Q: The target is a helix-turn-helix domain-containing protein from Trueperella: MKKTTNRHWRYSVKLASNEAFRTFLDFRGMSYRELAEKAGCSKALIGFLAAGKVTHTSDSIAKGIAKALDVPLGALFLPEVSTVSQVSSGKVSAS

The starting binder is a nanobody, numbered sequentially along its chain: QVQLQESGGGLVQPGGSLTLSCAASGYTSSIYGMGWFRQAPGKENEGVAAILTSTGIATYADSVKGRFTISRDNAKDTVYLRMNSLKPEDTAIYYCASLSRTPDPYGDKKYWGQGTQVTVSS

Modelled complex:
């Protein structure tokens, strides 16, 4: 059986819920700009994540977001288990 | 429109317990998150605990972890904050808040309750 999990999962994590993200952001009282600055990303990315228009980001940005919101990484983001060569590797859970 | 009504505040000795309730009414099907915030005299409003209505996943301020528990009764649109091992530093007005979807994609609405006083004093 060929292992279809891949080495690329380190670069991509999926936001579990944009409503969860908005809830925790509101809980901390941060603007999108404040969070973007702390997480080292653009304000536009924060807005897209909050609206559910983007569901994936880098591990680095996801860690920055979780730290800024003071929640465990796993409370907001799930590792994307995918394969480099098969159905999973090129398939981004865009929704 | 969503209305929130808190109850359960009061005076308690250090080490005591209280449970706050927040009943939501109105268009409650739109609510996706609920939580508790508090404001002590001379301090900024701070988040205490929040819970997602869909999954029940919760988050807490560091100062209350292990002592406070937020929970939700799905059938009654009510969230609770069980506060154990209360300290004088927990003295504050506690506010319930909710987040609701709206048809406007940028127009999610936050609602606040009126607040309930919790006083922890010997």
């Amino acid at each position: 059986m060929k292992k279809t999990t891949n080495r690329h999962w380190r670069y991509s994590v999926k936001l579990a819920s944009n409503e969860a993200f908005r809830t925790f952001l509101d809980f901390r009282g941060m603007s999108y700009r404040e969070l973007a600055e702390k997480a080292g990303c653009s304000k536009a990315l924060i807005g897209f994540l909050a609206a559910g228009k983007v569901t994936h980001t880098s591990d680095s940005i996801a860690k920055g977001i979780a730290k800024a919101l003071d929640v465990p990484l796993g409370a907001l983001f799930l590792p994307e288990v995918s394969t480099v060569s098969q159905v999973s590797s090129g398939k981004v859970s865009a929704s | 429109q969503v209305q929130l009504q808190e109850s359960g505040g009061g005076l308690v000795q250090p080490g005591g317990s209280l449970t706050l309730s927040c009943a939501a009414s109105g268009y409650t099907s739109s609510i996706y998150g609920m939580g508790w915030f508090r404001q002590a005299p001379g301090k900024e409003n701070e988040g205490v605990a929040a819970i997602l209505t869909s999954t029940g996943i919760a988050t807490y301020a560091d100062s209350v972890k292990g002592r406070f528990t937020i929970s939700r009764d799905n059938a009654k649109d009510t969230v609770y904050l069980r506060m154990n091992s209360l300290k004088p530093e927990d003295t504050a007005i506690y506010y319930c808040a909710s987040l609701s979807r709206t048809p406007d994609p940028y127009g999610d609405k936050k609602y606040w309750g009126q607040g309930t006083q919790v006083t922890v004093s010997s």

A: All structures and binding effects here are computed, not measured, and may be mistaken.

Q: The first candidate pairs Thr59Asp with Lys110Met. In the binder's CDR2, Thr59 rests against target Phe24, Phe27 and Val71, while Lys110 in CDR3 forms a salt bridge with target Asp26. Do these changes reduce predicted affinity?

A: Yes, sharply, and no reliable binding pose emerges. Putting a charge against a hydrophobic patch and removing a salt bridge could both hurt, but their effects can't be separated.

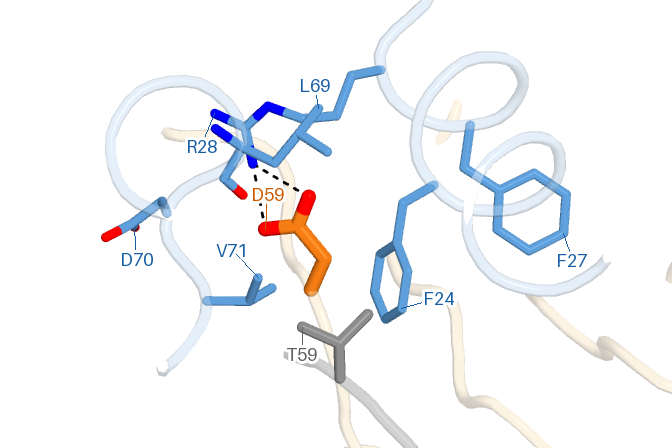
Thr59Asp near target Phe24, Phe27 and Val71, with the old side chain gray, the new one orange and target residues blue. Only one of the repeated predictions is pictured each time, with dashes for its possible hydrogen bonds; the description keeps to bonds found in a majority of the models.

Q: Arg101 in CDR3 lies against target Glu19 and pairs with its charge. Does Arg101His sacrifice binding strength?

A: No, predicted strength is about the same. Histidine still touches Glu19 and hydrogen-bonds to it, which may make up for the salt bridge. The template, meaning the best design so far, keeps arginine.

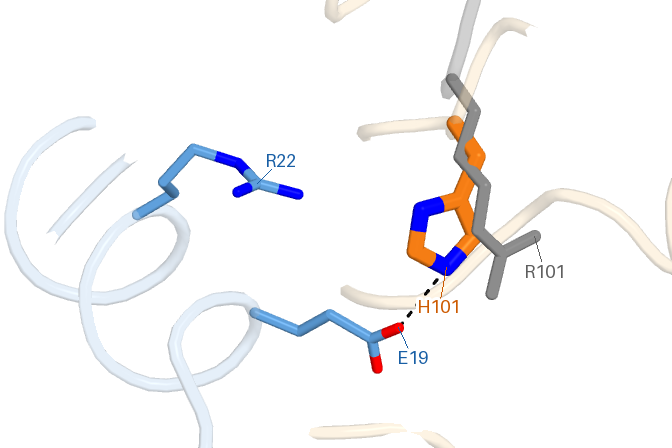
Arg101His beside target Glu19 and Arg22.

Q: Thr59Glu alters only the threonine on target Phe24, Phe27 and Val71. What is the predicted consequence?

A: Decline. The model finds no convincing placement. Burying a carboxylate among hydrophobic side chains is probably costly, and target Asp70 nearby may repel it.

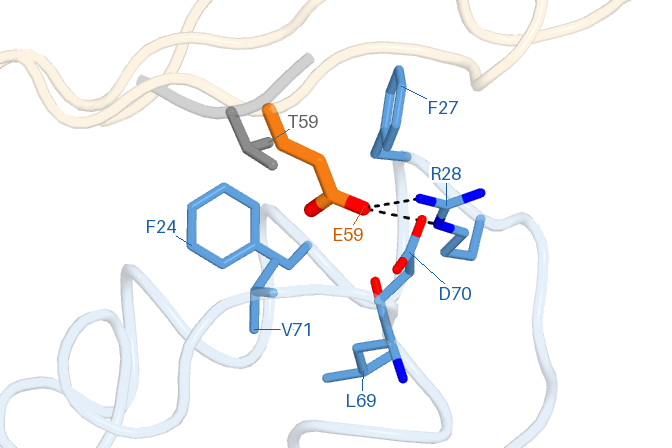
Thr59Glu with target Phe24, Phe27, Asp70 and Val71.

Q: What's the computed verdict on Thr59Phe, which offers that same patch an aromatic ring?

A: Unfavorable: weaker binding, without a dependable pose. The patch is hydrophobic, but the space that holds threonine may be too small for a ring.

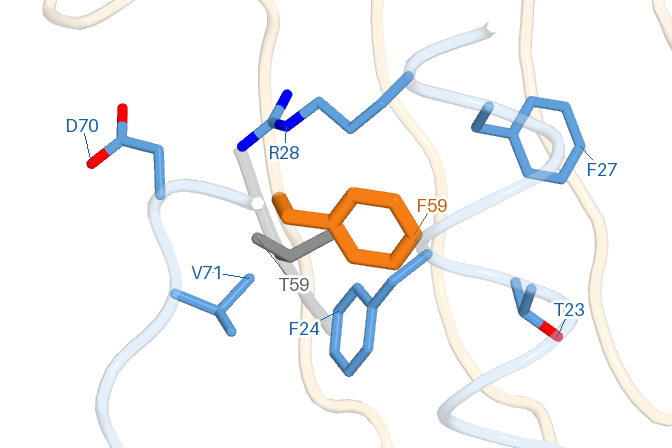
Thr59Phe among target Phe24, Phe27 and Val71.

Q: Leu52 in CDR2 sits against Ala20 and Thr23 on a target helix. Does Leu52Tyr lower the expected affinity?

A: Yes, it lowers it, and the pose becomes uncertain. Those small target residues let the helix come close, likely leaving too little room for tyrosine.

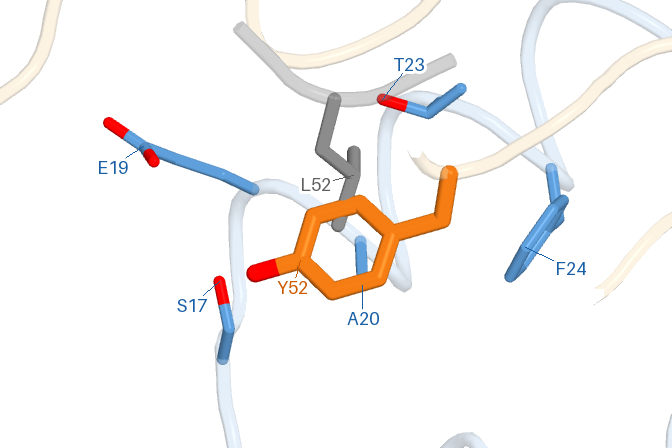
Leu52Tyr facing target Ala20 and Thr23.

Q: The binder's Tyr32, in CDR1, leans on target Glu19 and hydrogen-bonds to target Arg22. Does Tyr32Val sacrifice strength when combined with Leu52Met, opposite target Ala20 and Thr23?

A: Yes, a great deal in the prediction, with no trustworthy pose. Valine lacks the ring's reach and methionine is more flexible than leucine, so either might loosen the fit.

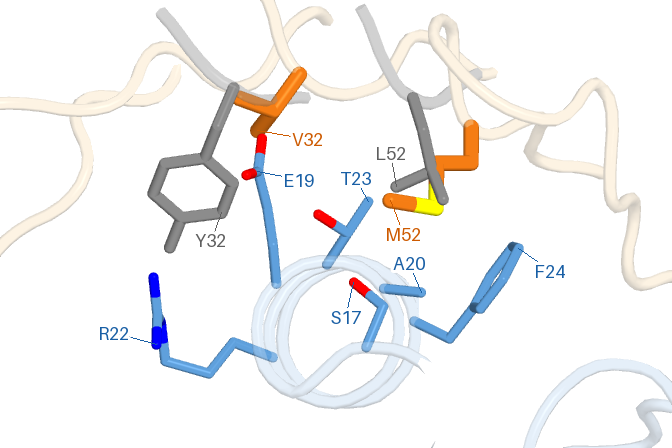
Tyr32Val and Leu52Met near target Glu19, Ala20, Arg22 and Thr23.

Q: Tyr32Ser replaces the same tyrosine at target Glu19 and Arg22, and comes with Gly33Ala, where the binder's glycine only grazes target Thr23. A verdict on the modelled effect?

A: Decline. No clear pose forms. Serine may be too short to cover Glu19, though this candidate alone can't show which change is responsible.

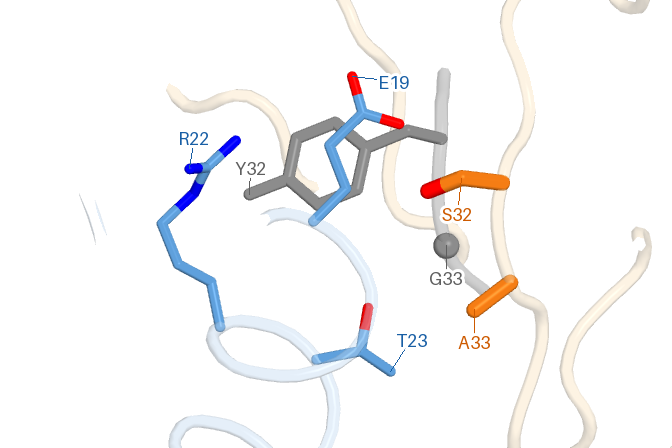
Tyr32Ser and Gly33Ala by target Glu19, Arg22 and Thr23.

Q: In CDR3, Leu99 contacts target Thr23, and Lys110 pairs with target Asp26. What's the predicted verdict on Leu99Pro with Lys110Tyr?

A: Unfavorable: much weaker binding, and no settled pose. Proline could distort the base of the loop, and tyrosine can't supply the salt bridge. Either or both may matter.

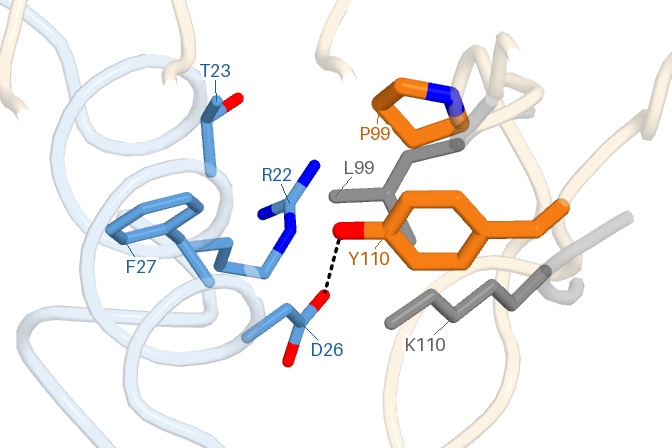
Leu99Pro and Lys110Tyr opposite target Thr23 and Asp26.

Q: Thr59Gln puts a neutral amide where threonine meets target Phe24, Phe27 and Val71. Does it reduce computed affinity?

A: Yes, it reduces it. Glutamine keeps those contacts, reaches target Arg28 and hydrogen-bonds to the backbone of target Leu69, so the contacts don't explain the loss. With glutamate and phenylalanine also weaker, the site may simply prefer a compact residue.

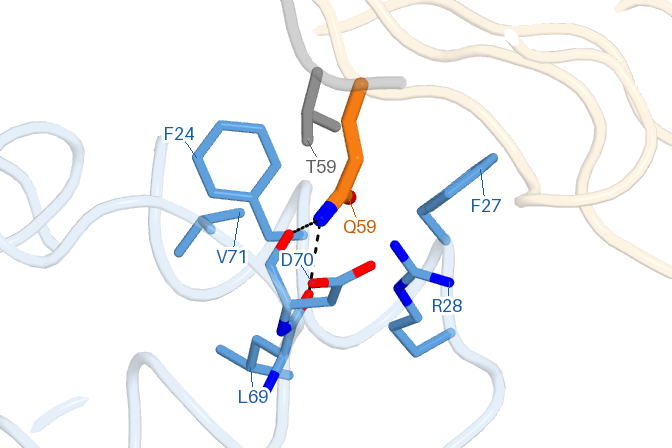
Thr59Gln with target Phe24, Phe27, Arg28, Leu69 and Val71.

Q: Does Leu52Phe, replacing the leucine on target Ala20 and Thr23, sacrifice strength?

A: Yes, predicted strength falls steeply, and the binder has no secure placement. Since tyrosine also weakens it, the bulky ring seems to be the trouble, with or without a hydroxyl.

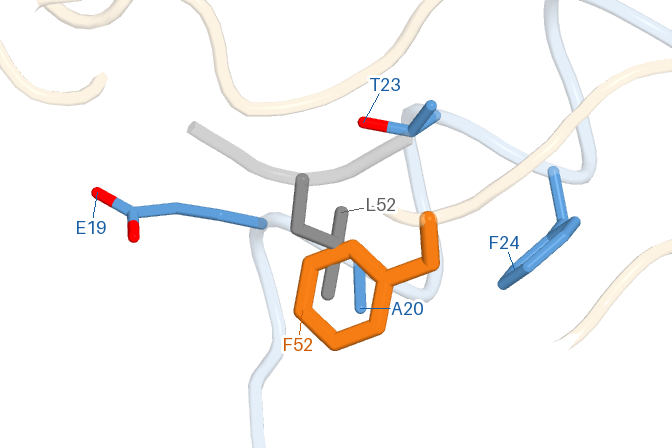
Leu52Phe against target Ala20 and Thr23.

Q: Take Gly33Ala alone, at the CDR1 glycine that hardly reaches target Thr23. Its predicted consequence?

A: Improvement. Alanine now packs against Thr23, its methyl group probably filling a small gap and perhaps steadying the backbone. That points to Tyr32Ser as the liability in the earlier pair. The template now carries Ala33.

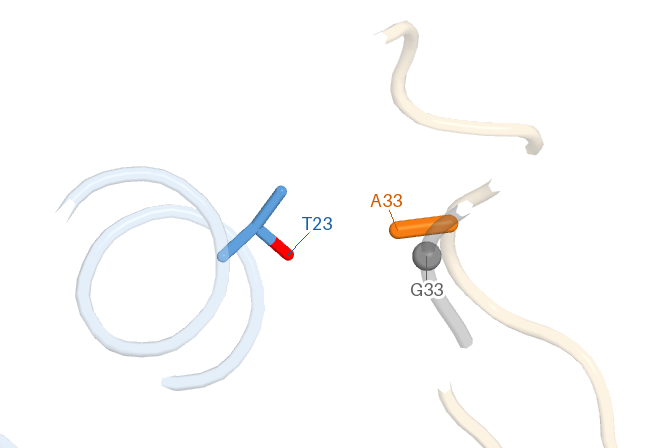
Gly33Ala next to target Thr23.

Q: That alanine touches target Thr23, and binder Arg101 bridges to target Glu19. What's the modelled verdict on Ala33Asn with Arg101Tyr?

A: Unfavorable: weaker binding. Asparagine stays on Thr23 and hydrogen-bonds to it and Glu19, tyrosine lies against target Arg22, and binder Thr59 picks up contact with target Val71. However, the salt bridge to Glu19 disappears, as does the one from binder Asp108 to Arg22. The new contacts apparently don't repay those losses.

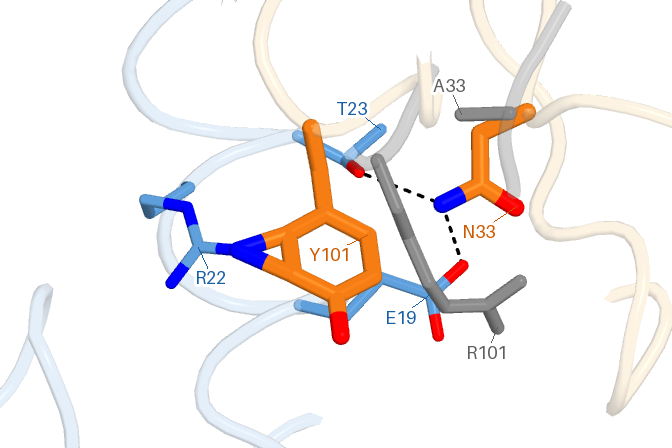
Ala33Asn and Arg101Tyr around target Glu19, Arg22 and Thr23.

Q: In this template, Leu99 rests on target Thr23 and Asp26. Does Leu99Ile reduce the expected affinity?

A: Yes, greatly, leaving no credible pose. Isoleucine is the same size but branches closer to the backbone, which suggests that shape matters here beyond hydrophobicity.

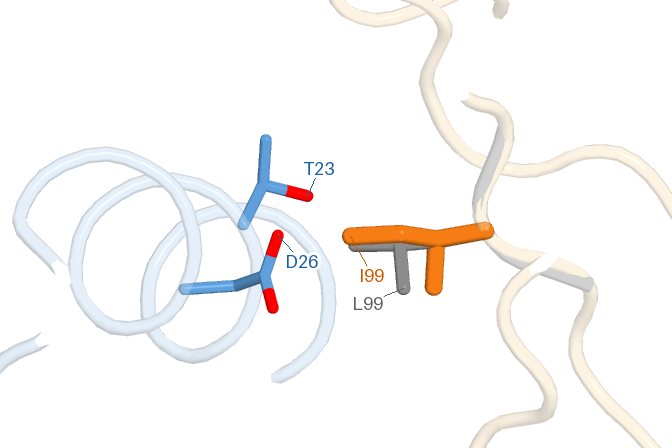
Leu99Ile laid onto the template's pose, near target Thr23 and Asp26.

Q: Binder Tyr32 now contacts just target Glu19, while Tyr106 in CDR3 touches target Ala51 and hydrogen-bonds to target Lys53. Does Tyr32Leu with Tyr106Asp sacrifice strength?

A: Yes, the predicted loss is large, and the pose is unresolved. Two rings go at once, each plausibly providing a broad contact surface, so neither change can be singled out.

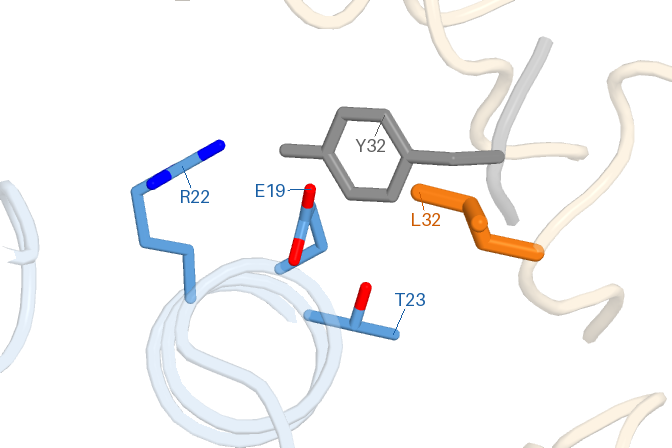
Tyr32Leu near target Glu19, Arg22 and Thr23.

Q: Ile57 in CDR2 meets target Ala75, and Lys110 has its salt bridge to target Asp26. A verdict on the computed effect of Ile57Ser with Lys110Arg?

A: Decline. It is a steep one, with no reliable pose. Serine gives up hydrophobic surface, and arginine keeps the charge but may fit differently. The cause could be either.

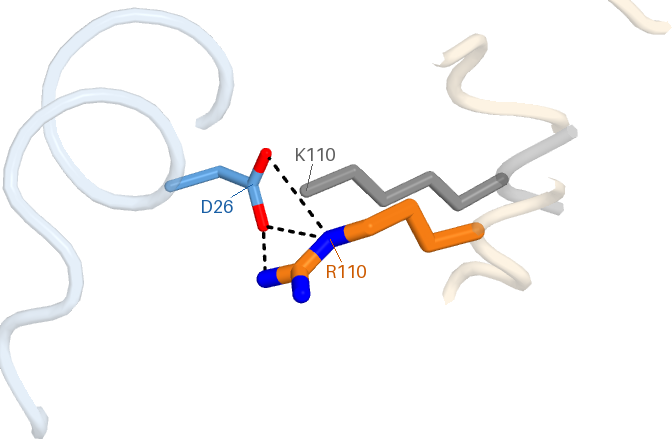
Lys110Arg opposite target Asp26.

Q: Tyr32Phe removes the hydroxyl from the binder ring on target Glu19, and Ser100Thr alters a CDR3 residue with no lasting target contact. What's the predicted verdict?

A: Favorable: stronger binding. Phenylalanine stays on Glu19, and threonine still makes no stable contact. Binder Pro105 gains contact with target Ala51, while Arg101 stops packing against Glu19 but keeps its salt bridge. A subtle shift in CDR3 could be involved, though neither change can be credited alone. Both join the template.

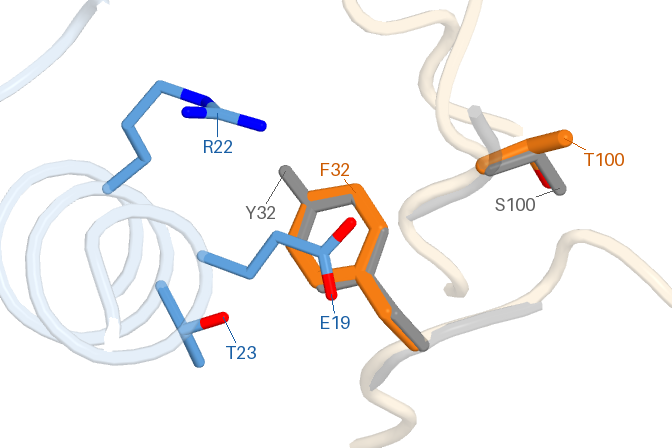
Tyr32Phe and Ser100Thr with target Glu19, Arg22 and Thr23.

Q: Besides Arg101's bridge to target Glu19, this template has binder Tyr106 against the target's Tyr32, Gly47 and Ala51, hydrogen-bonded to Gly47's backbone. Does Arg101Tyr with Tyr106Ala reduce predicted affinity?

A: Yes, it reduces it. Tyr101 only brushes target Arg22, and Ala106 holds no consistent contact. Binder Pro105 gains packing on target Arg22 and Ala50, while binder Asp108 loses its packing on Arg22. Giving up both a salt bridge and an aromatic anchor probably outweighs the gains.

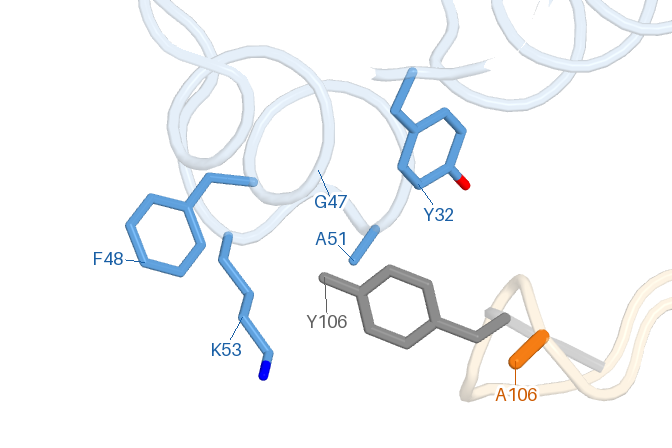
Tyr106Ala near target Tyr32, Gly47 and Ala51.

Q: Which design comes out best overall?

A: The template with Tyr32Phe, Gly33Ala and Ser100Thr. It is predicted to bind far better than the start, with a moderately confident interface: QVQLQESGGGLVQPGGSLTLSCAASGYTSSIFAMGWFRQAPGKENEGVAAILTSTGIATYADSVKGRFTISRDNAKDTVYLRMNSLKPEDTAIYYCASLTRTPDPYGDKKYWGQGTQVTVSS

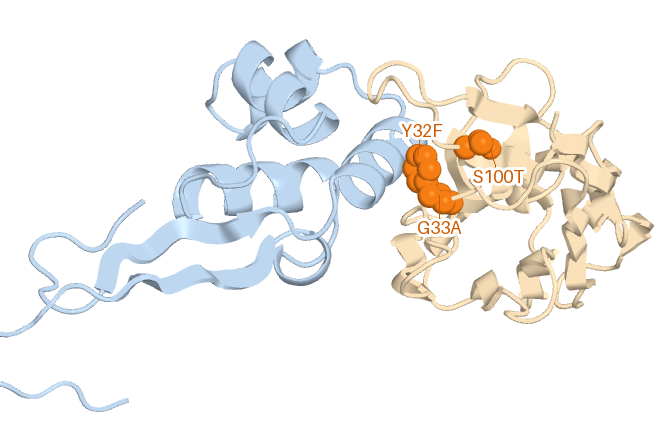
The final complex, with the target pale blue, the binder pale orange and the changed side chains as orange spheres.

Q: What does this target want from a binder?

A: The predictions favor a close fit along the target helix from Glu19 to Arg28. On the binder, that means an aromatic ring at 32 over Glu19, alanine at 33 against Thr23, and leucines at 52 and 99 on either side of that threonine. Compact Thr59 covers target Phe24 and Phe27 and hydrogen-bonds to Arg28, while binder Phe37 and Ala50 also meet Phe27.

Complementary charges surround this core: binder Arg101 with target Glu19, Asp108 with target Arg22, and Lys110 with target Asp26. Histidine looks tolerable at 101. Farther out, binder Ile57 meets target Ala75, and Tyr106 sits by target Gly47 and Ala51.

The predictions argue against rings at 52, acidic or larger residues at 59, and isoleucine at 99. Losing the ring at 32 or 106, or replacing Ile57 or Lys110, also looks risky, though those changes appear only in pairs. The modelled gains come from small adjustments that preserve the existing fit.